The target is a DUF1934 domain-containing protein from Bacillota, or possibly one domain of it: MELKNGTPIVVKVETIRKQDGEVSKYTENFNGQYVKMGSNIYLRYQEKHDQHEDATVTFKITDDGEVQLNRQQGEMKMRLYFASQKRVSTTYKTPYGVIPIETLTNKINISKKDMPISAKVEVDYLLYSQEKIVGEYKIRLQFTA

The starting design is a 74-residue minibinder: KKKKESEKRIRRIIREFIDAKDKSSGAKELIRIILKFFIELQDYERENDDDSDEIHELFREFFKEFFEEYKKNQ

This is the structural model for those sequences.
């Protein structure tokens, strides 16, 4: 699923997760699309699978420095909102039910350039559900158009 | 290789859920473990696409009954 009128880009995504003391790191490049709509930036790419539905990932970056992450794979839908030093409530939708979740954003950095068009996004956050910590996560995303 | 480590982690999370349910842990703790599972599953499926059917069956077996009971209490 592609953004309408989007510019093709390659997005490098690195994630670092710490869950109950165990750290893991994942890095991958994705073919995706970039669109600027007013002062907001949208990035979309797909995680491709052979045996399962593809996942569609969309990042929205606002001009006031907030980031939204939407990931949808079949009936699984996760929405995360990142705003500096704020707890934000949202949901993780599953075929079996909707789970309340909350993010606390420890760090959010966005740098953008026009020549060439490029961006680098860094988000560090904690994820909670019903006051229980699920884990600590870092996202490092970059692209050049 | 990260494939073997991600499989160990996701199987450990499944065992953690089973143990917590057997000990009658509260719903909040069980939900926390389920969320760890879903987040780990995202990377596991990317790295182990052909091997994930067993994990999905284990998920269906253990989590479905919990969510049905959880919905009744909401």
């Amino acid at each position: 699923m592609e953004l309408k009128n989007g510019t093709p880009i390659v997005v490098k995504v690195e994630t670092i997760r710490k869950q109950d003391g165990e750290v893991s790191k994942y890095t991958e490049n994705f073919n995706g699309q970039y669109v600027k709509m007013g002062s907001n930036i949208y990035l979309r790419y797909q995680e491709k699978h052979d045996q399962h539905e593809d996942a569609t990932v969309t990042f929205k970056i606002t001009d006031d420095g907030e980031v939204q992450l939407n990931r949808q794979q079949g009936e699984m839908k996760m929405r995360l909102y990142f705003a500096s030093q704020k707890r934000v409530s949202t949901t993780y939708k599953t075929p079996y039910g909707v789970i309340p979740i909350e993010t606390l954003t420890n760090k959010i950095n966005i740098s953008k350039k026009d020549m060439p068009i490029s961006a680098k996004v860094e988000v560090d956050y904690l994820l909670y559900s019903q006051e229980k910590i699920v884990g600590e996560y870092k996202i490092r995303l970059q692209f050049t158009a | 290789k990260k494939k073997k480590e991600s499989e160990k982690r996701i199987r450990r999370i499944i065992r953690e859920f089973i143990d917590a349910k057997d000990k009658s842990s509260g719903a909040k703790e069980l939900i926390r473990i389920i969320l760890k599972f879903f987040i780990e599953l995202q990377d596991y499926e990317r790295e182990n696409d052909d091997d994930s059917d067993e994990i999905h069956e284990l998920f269906r077996e253990f989590f479905k009954e919990f969510f049905e009971e959880y919905k009744k209490n909401q």

The site is a surface of strands and adjoining loops. A hydrophobic patch includes target Met76, Tyr92, Ile99, Ile101 and Val134, and a more polar stretch includes target Arg17, Tyr26, Glu28 and Glu47. The binder's helix 2 spans both, with helices 1 and 3 alongside. Every structure and binding effect described here is predicted by computation, not measured. Each trial is compared with the parent, the best design so far.

## Trial 1: positions 28 and 46

K28A/R46M is computed to be unfavorable. In helix 2, Ala28 still touches target Gln130 and Lys132. Met46 keeps the arginine's packing on target Tyr26, Phe30 and Glu47, but gives up a hydrogen bond to that tyrosine and salt bridges to target Glu28 and Glu47. Losing polar partners in this acidic area is a plausible cost.

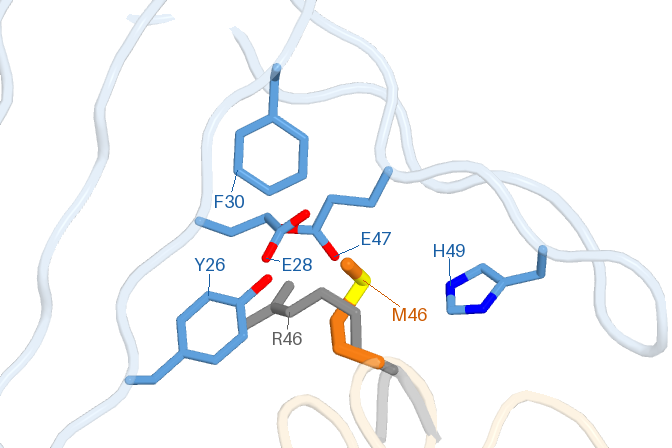
R46M beside target Tyr26, Glu28, Phe30 and Glu47, with the old side chain gray, the new one orange and target residues blue. In every panel, a dashed line is a polar contact in that particular model; the description keeps to bonds found in a majority of the models.

## Trial 2: positions 32, 40 and 67

R32Q/E40P/F67E comes out strongly unfavorable, and the binder can no longer be placed reliably. In the parent, Arg32 and Glu40 form salt bridges with target Asp20 and Arg17, while Phe67 rests against target Tyr96 and Ile99. A proline within helix 2 or a charge facing hydrophobic surface could each be disruptive.

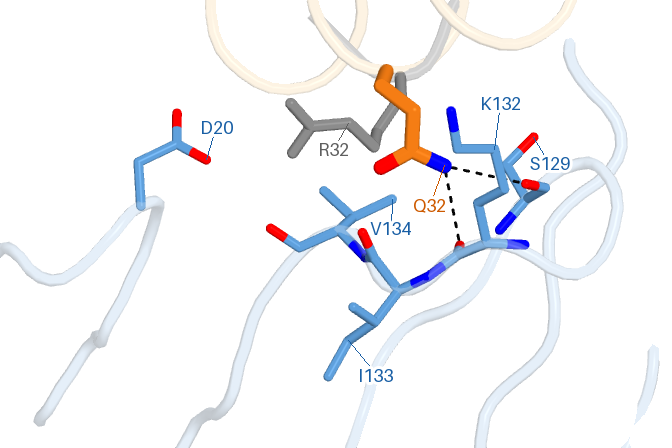
R32Q near target Asp20, Lys132, Ile133 and Val134.

## Trial 3: positions 9, 12 and 35

The computed effect of R9K/R12D/L35I is unfavorable. In helix 1, Lys9 hydrogen-bonds to target Ser24, but Asp12 loses the arginine's salt bridge to target Glu22. Ile35 retains target Tyr92, Ile99 and Val134 while missing Ile101. Isoleucine branches closer to the backbone than leucine and may fill this patch less well.

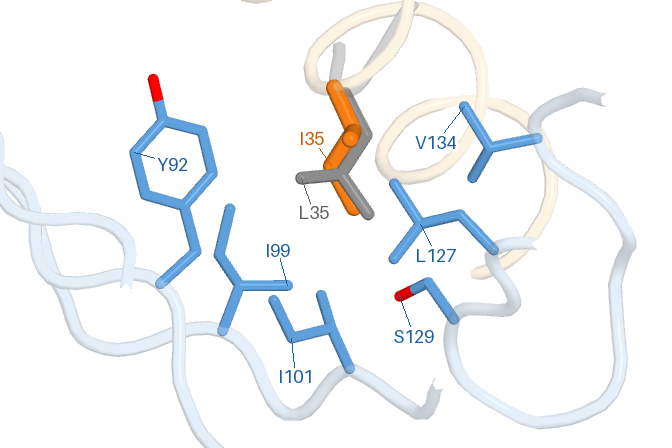
L35I among target Tyr92, Ile99, Ile101 and Val134.

## Trial 4: positions 38, 39 and 47

F38I/I39A/E47D, which shrinks three helix 2 side chains, is computed to be unfavorable. Ile38 keeps target Tyr92 but loses Met76 and Thr94. Ala39 no longer reaches target Tyr137, and Asp47 falls away from target Tyr26. The combined loss of packing may explain the result.

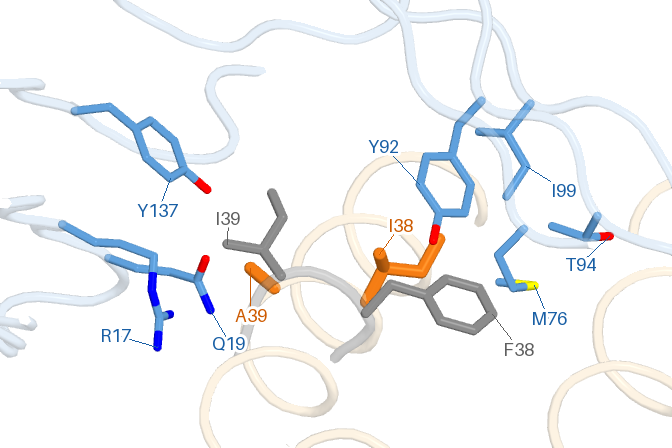
I39A and F38I with target Arg17, Met76, Tyr92, Thr94 and Tyr137.

## Trial 5: positions 12, 39 and 49

R12E/I39L/D49R is computed to be about neutral, so the parent stays. The binder's loop residue Asp49 sits near the like charge of target Asp50, whereas Arg49 forms a salt bridge with target Glu28. Against that, Glu12 loses the bridge to target Glu22 and Leu39 stops packing on target Arg17. Gains and losses may cancel.

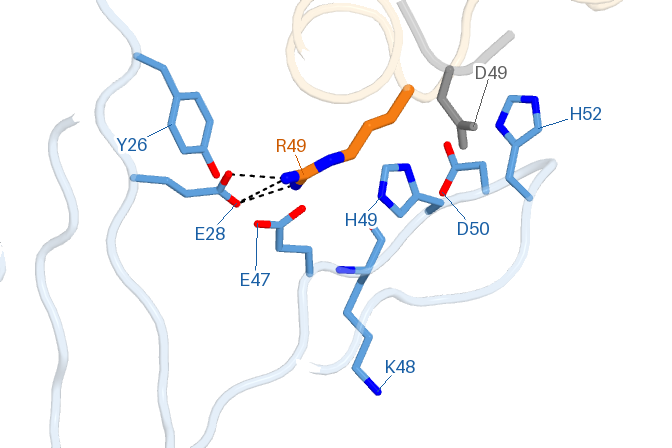
D49R near target Glu28, Lys48, His49 and Asp50.

## Trial 6: positions 39 and 40

For I39L/E40D, the prediction is unfavorable. The shorter Asp40 preserves the salt bridge to target Arg17. Leu39 keeps a backbone hydrogen bond to that arginine but packs against neither it nor target Tyr137, suggesting a poorer fit than isoleucine. The binder's Arg32 also shifts away from target Asp20.

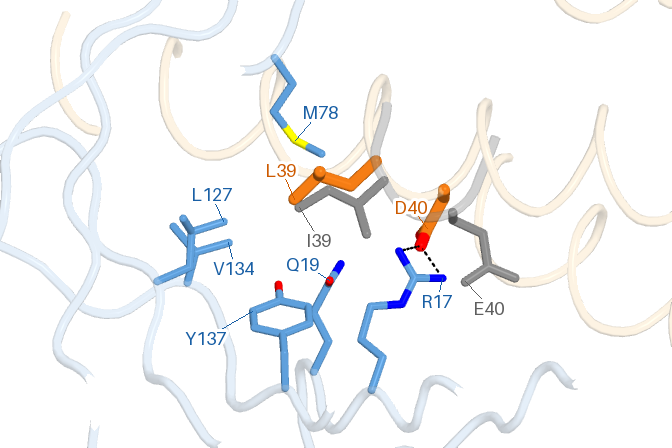
I39L and E40D near target Arg17, Gln19 and Tyr137.

## Trial 7: positions 28 and 36

K28D/K36R is computed to be unfavorable. Asp28 gains a salt bridge with target Lys132, and Arg36 keeps the lysine's bridge to target Asp20 while also reaching target Val134. These apparent gains leave the outcome unexplained.

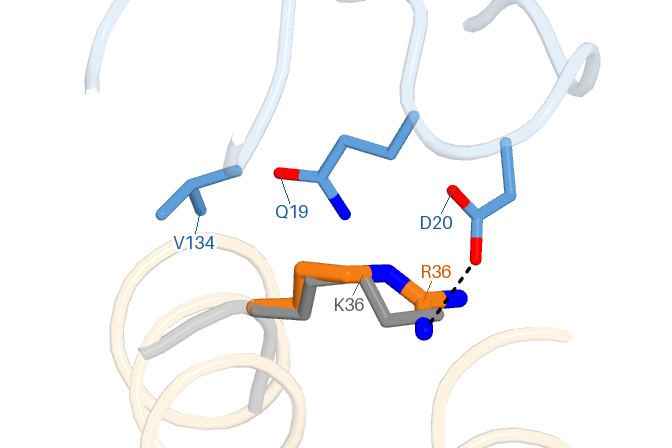
K36R with target Gln19, Asp20 and Val134.

## Trial 8: positions 28, 60 and 70

With K28T/R60M/Y70S, the computed effect is strongly unfavorable and the binding mode becomes uncertain. The parent's Lys28 lies against target Gln130 and Lys132, while Arg60 and Tyr70 in helix 3 only graze the target. Such modest contacts hardly account for the drop, though threonine and serine could weaken the binder's helices.

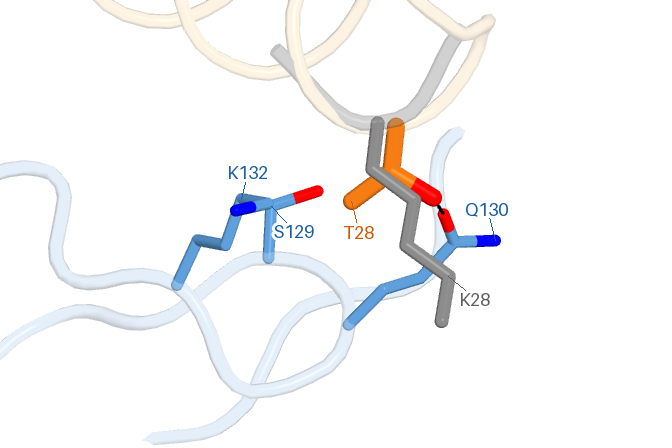
K28T near target Ser129, Gln130 and Lys132.

## Trial 9: positions 38, 49 and 63

F38I/D49R/F63M is computed to be favorable and becomes the parent. Arg49 again trades a like-charge neighbor for a salt bridge to target Glu28, and it hydrogen-bonds to the backbone of target Lys48. Ile38 holds target Met76 and Tyr92 but releases Thr94. In helix 3, Met63 reaches target Met76 and Tyr96, where phenylalanine made no lasting contact. The flexible methionine may complement the smaller Ile38, although no substitution here is tested alone.

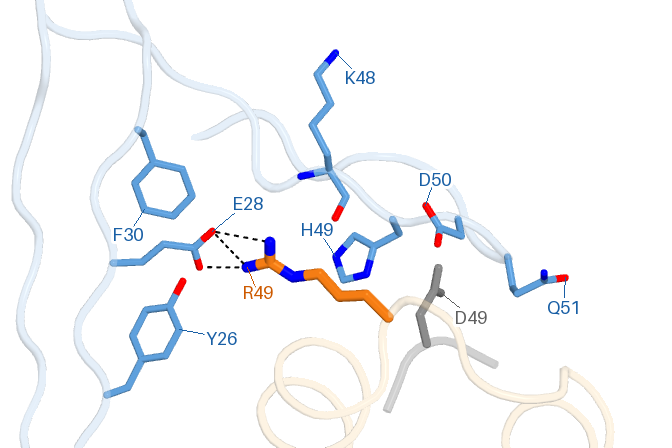
D49R with target Tyr26, Glu28, Lys48 and Asp50.

## Trial 10: positions 16 and 46

E16K/R46Q also has a favorable computed effect, and both substitutions carry forward. Glu16 in helix 1 lies near the like charge of target Asp20. Lys16 instead pairs with target Glu22, as the binder's Arg12 lets go of it. Gln46 still packs on target Tyr26 and Glu47, replacing a salt bridge to the latter with a hydrogen bond. With the binder's Arg49 now serving this acidic area, a neutral polar residue may suffice.

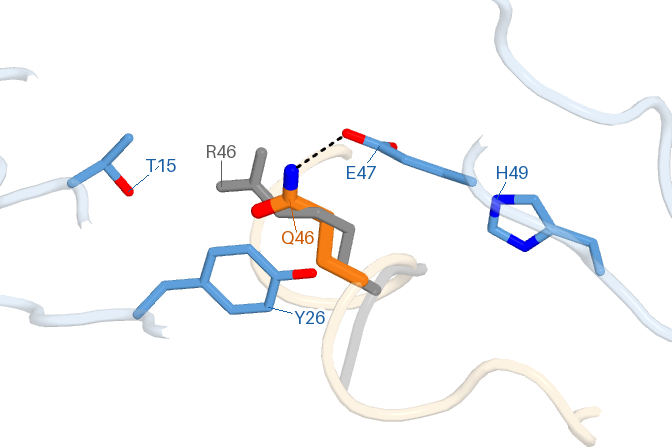
R46Q beside target Tyr26, Glu47 and His49.

## Trial 11: positions 39, 42 and 60

I39L/Q42D/R60D is computed to be strongly unfavorable. Asp42 gains a salt bridge to target Arg71 but loses the glutamine's hydrogen bond to target Tyr92. Leu39 adds contact with target Tyr137, and position 60 stays peripheral. Burying a short carboxylate could be costly, but the contacts do not clearly explain so large a change.

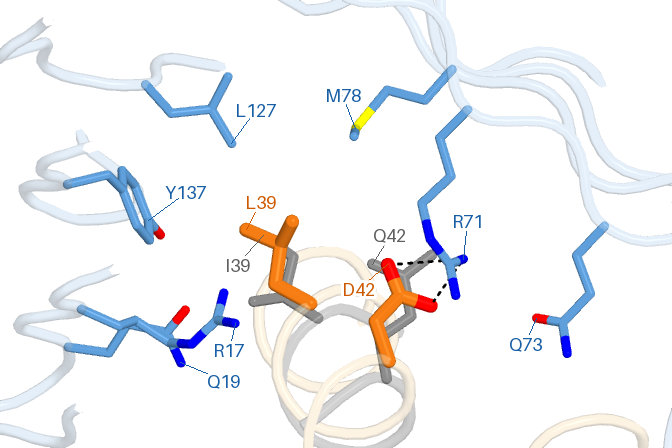
I39L and Q42D with target Arg17, Arg71 and Tyr137.

## Trial 12: positions 28, 31 and 53

K28D/I31L/D53K makes little computed difference and is not kept. Asp28 still touches target Gln130, and Leu31 covers target Ile99 and Gln130 as isoleucine does. Lys53 adds a hydrogen bond from its backbone to target Gln51. This edge of the site seems to accept either aliphatic residue at 31.

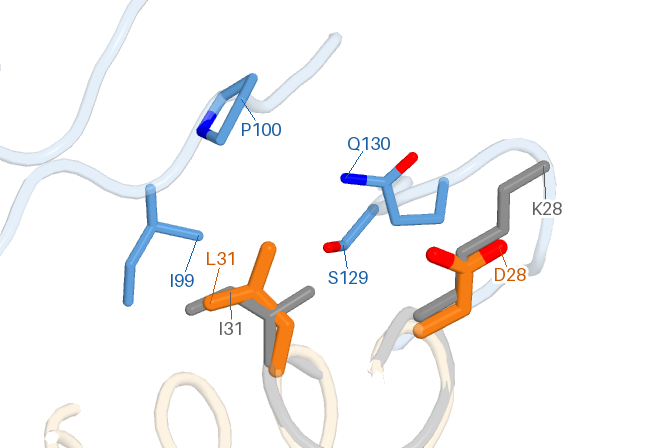
I31L and K28D near target Ile99 and Gln130.

## Trial 13: positions 35, 46 and 67

A strongly unfavorable result is computed for L35F/Q46E/F67L, with no dependable placement on the target. The parent's Leu35 nests among target Ile99, Ile101, Leu127 and Val134, where a ring may be too bulky. Glu46 would face the like charge of target Glu47, and Leu67 offers less surface than phenylalanine to target Tyr96 and Ile99. Any of these could contribute.

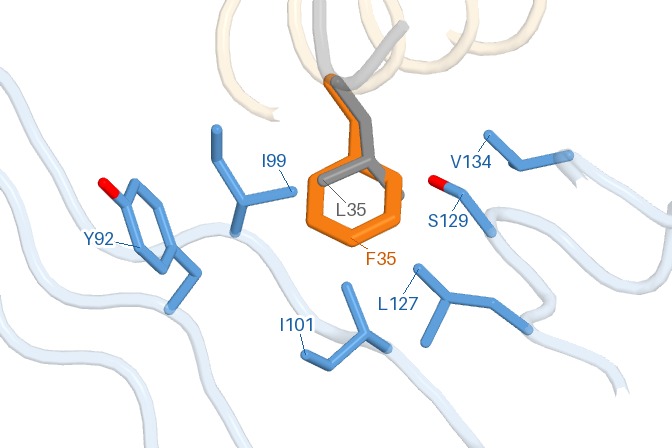
L35F among target Ile99, Ile101, Leu127 and Val134.

## Trial 14: positions 39 and 56

I39L/H56V is computed to be unfavorable. Leu39 exchanges packing on target Arg17 for packing on target Tyr137, and gains a backbone hydrogen bond to the arginine. In helix 3, Val56 loses the histidine's contact with target His52. Either lost contact might matter.

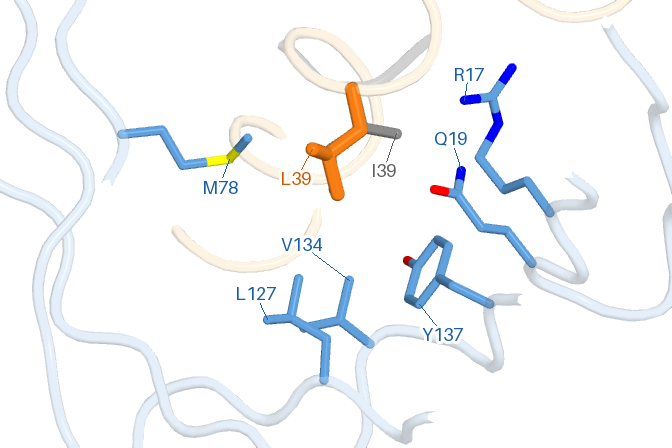
I39L near target Arg17, Leu127 and Tyr137.

## Trial 15: positions 16, 39 and 47

The computed outcome of K16L/I39R/E47Q is strongly unfavorable. Leu16 cannot keep the salt bridge to target Glu22, and Gln47 stays at the margin. Arg39 leaves target Arg17, hydrogen-bonding to target Tyr125 and lying against target Leu127 and Tyr137. One hydrogen bond may not repay placing a charge in such hydrophobic surroundings.

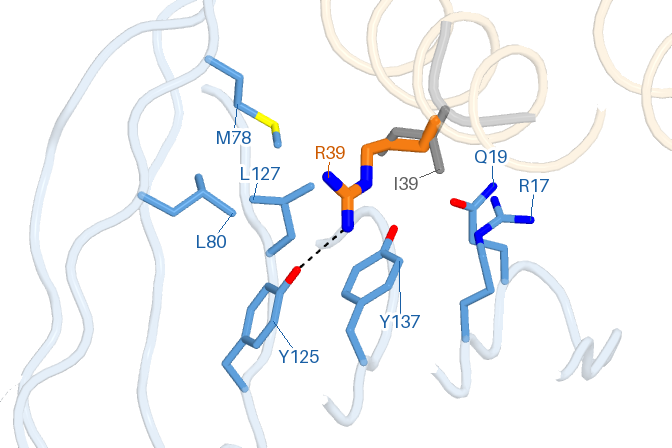
I39R with target Arg17, Tyr125, Leu127 and Tyr137.

## Trial 16: positions 35, 46 and 50

L35N/Q46F/D50L is computed to be strongly unfavorable, leaving the complex poorly defined. Asn35 would put a polar amide into the hydrophobic patch, and Phe46 cannot make the glutamine's hydrogen bond to target Glu47. The binder's Asp50 has little target contact to lose, making the other two substitutions likelier causes.

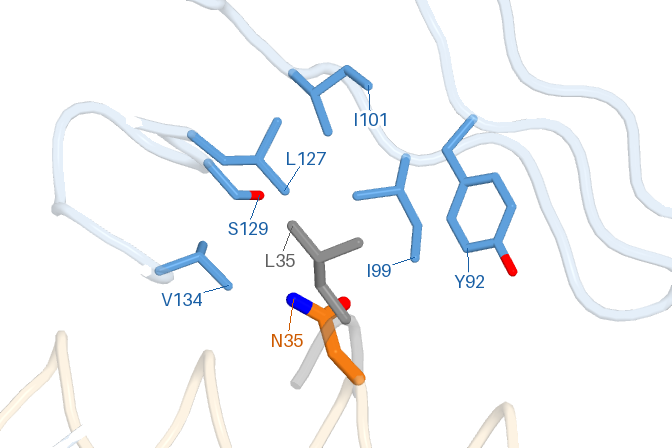
L35N near target Ile99, Ile101, Leu127 and Val134.

## Trial 17: positions 16, 67 and 71

For K16Y/F67Y/K71R, the computed effect is strongly unfavorable. Tyr16 loses the salt bridge to target Glu22, though the binder's Arg12 regains one. Tyr67 adds a hydrogen bond to the backbone of target Gly97 but slips off target Thr94. Arg71 drops the lysine's hydrogen bond to the backbone of target Tyr96. The end of helix 3 may need a precise fit here.

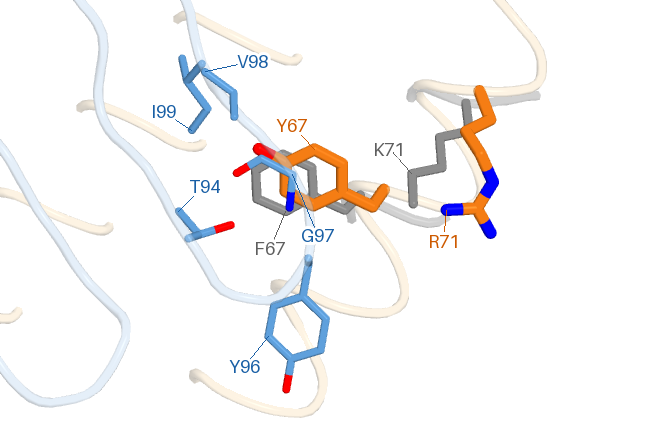
F67Y and K71R with target Thr94, Tyr96, Gly97 and Ile99.

## Trial 18: positions 45 and 53

E45L/D53K is computed to be essentially neutral, and the parent stands. Position 45 only brushes target His49 and position 53 only brushes target Gln51, before and after. Their peripheral location probably explains the tolerance.

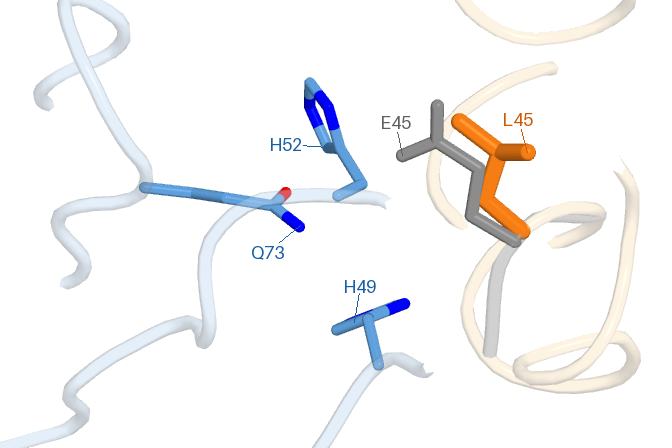
E45L near target His49, His52 and Gln73.

## What the target wants

The best design overall carries E16K/F38I/R46Q/D49R/F63M. It is computed to be far more favorable than the start, with a confidently predicted interface: KKKKESEKRIRRIIRKFIDAKDKSSGAKELIRIILKFIIELQDYEQENRDDSDEIHELFREFMKEFFEEYKKNQ

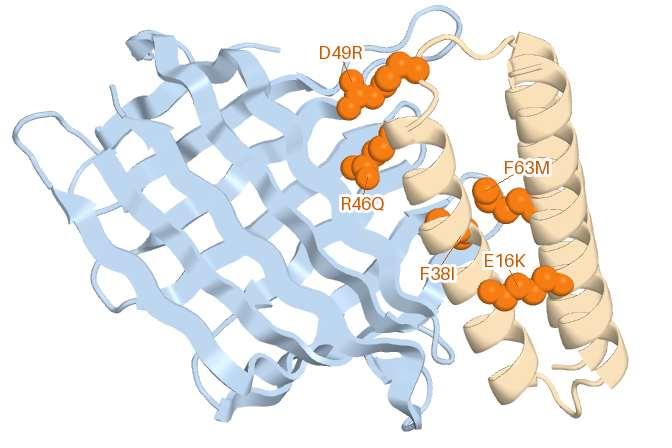
The final complex, with the target pale blue, the binder pale orange and side chains that differ from the start as orange spheres.

The predictions favor a closely fitted hydrophobic center, though every preference is inferred from combined substitutions. Keep the binder's Leu35 against target Ile99, Ile101, Leu127 and Val134, and Phe67 against target Thr94, Tyr96 and Ile99. Every trial that changes either is computed to be unfavorable. Pair Ile38 with Met63 over target Met76, and retain Ile39 beside target Arg17, since no trial replacing it improves the prediction.

Around that center, the predictions favor positive side chains facing the target's acids: Lys16 for target Glu22, Lys36 for target Asp20 and Arg49 for target Glu28. The binder's Asp43 complements target Arg17, while Gln42 and Gln46 hydrogen-bond to target Tyr92 and Glu47. Arg32 and Lys71 engage the target's backbone. Positions 31, 45 and 53 appear to offer some freedom.

The predictions argue against bulky or polar residues at 35, charge at 39 or 67, an acid or aromatic at 46, and proline within helix 2. A new salt bridge is not enough by itself, since several designs gain one and still have poorer predicted binding.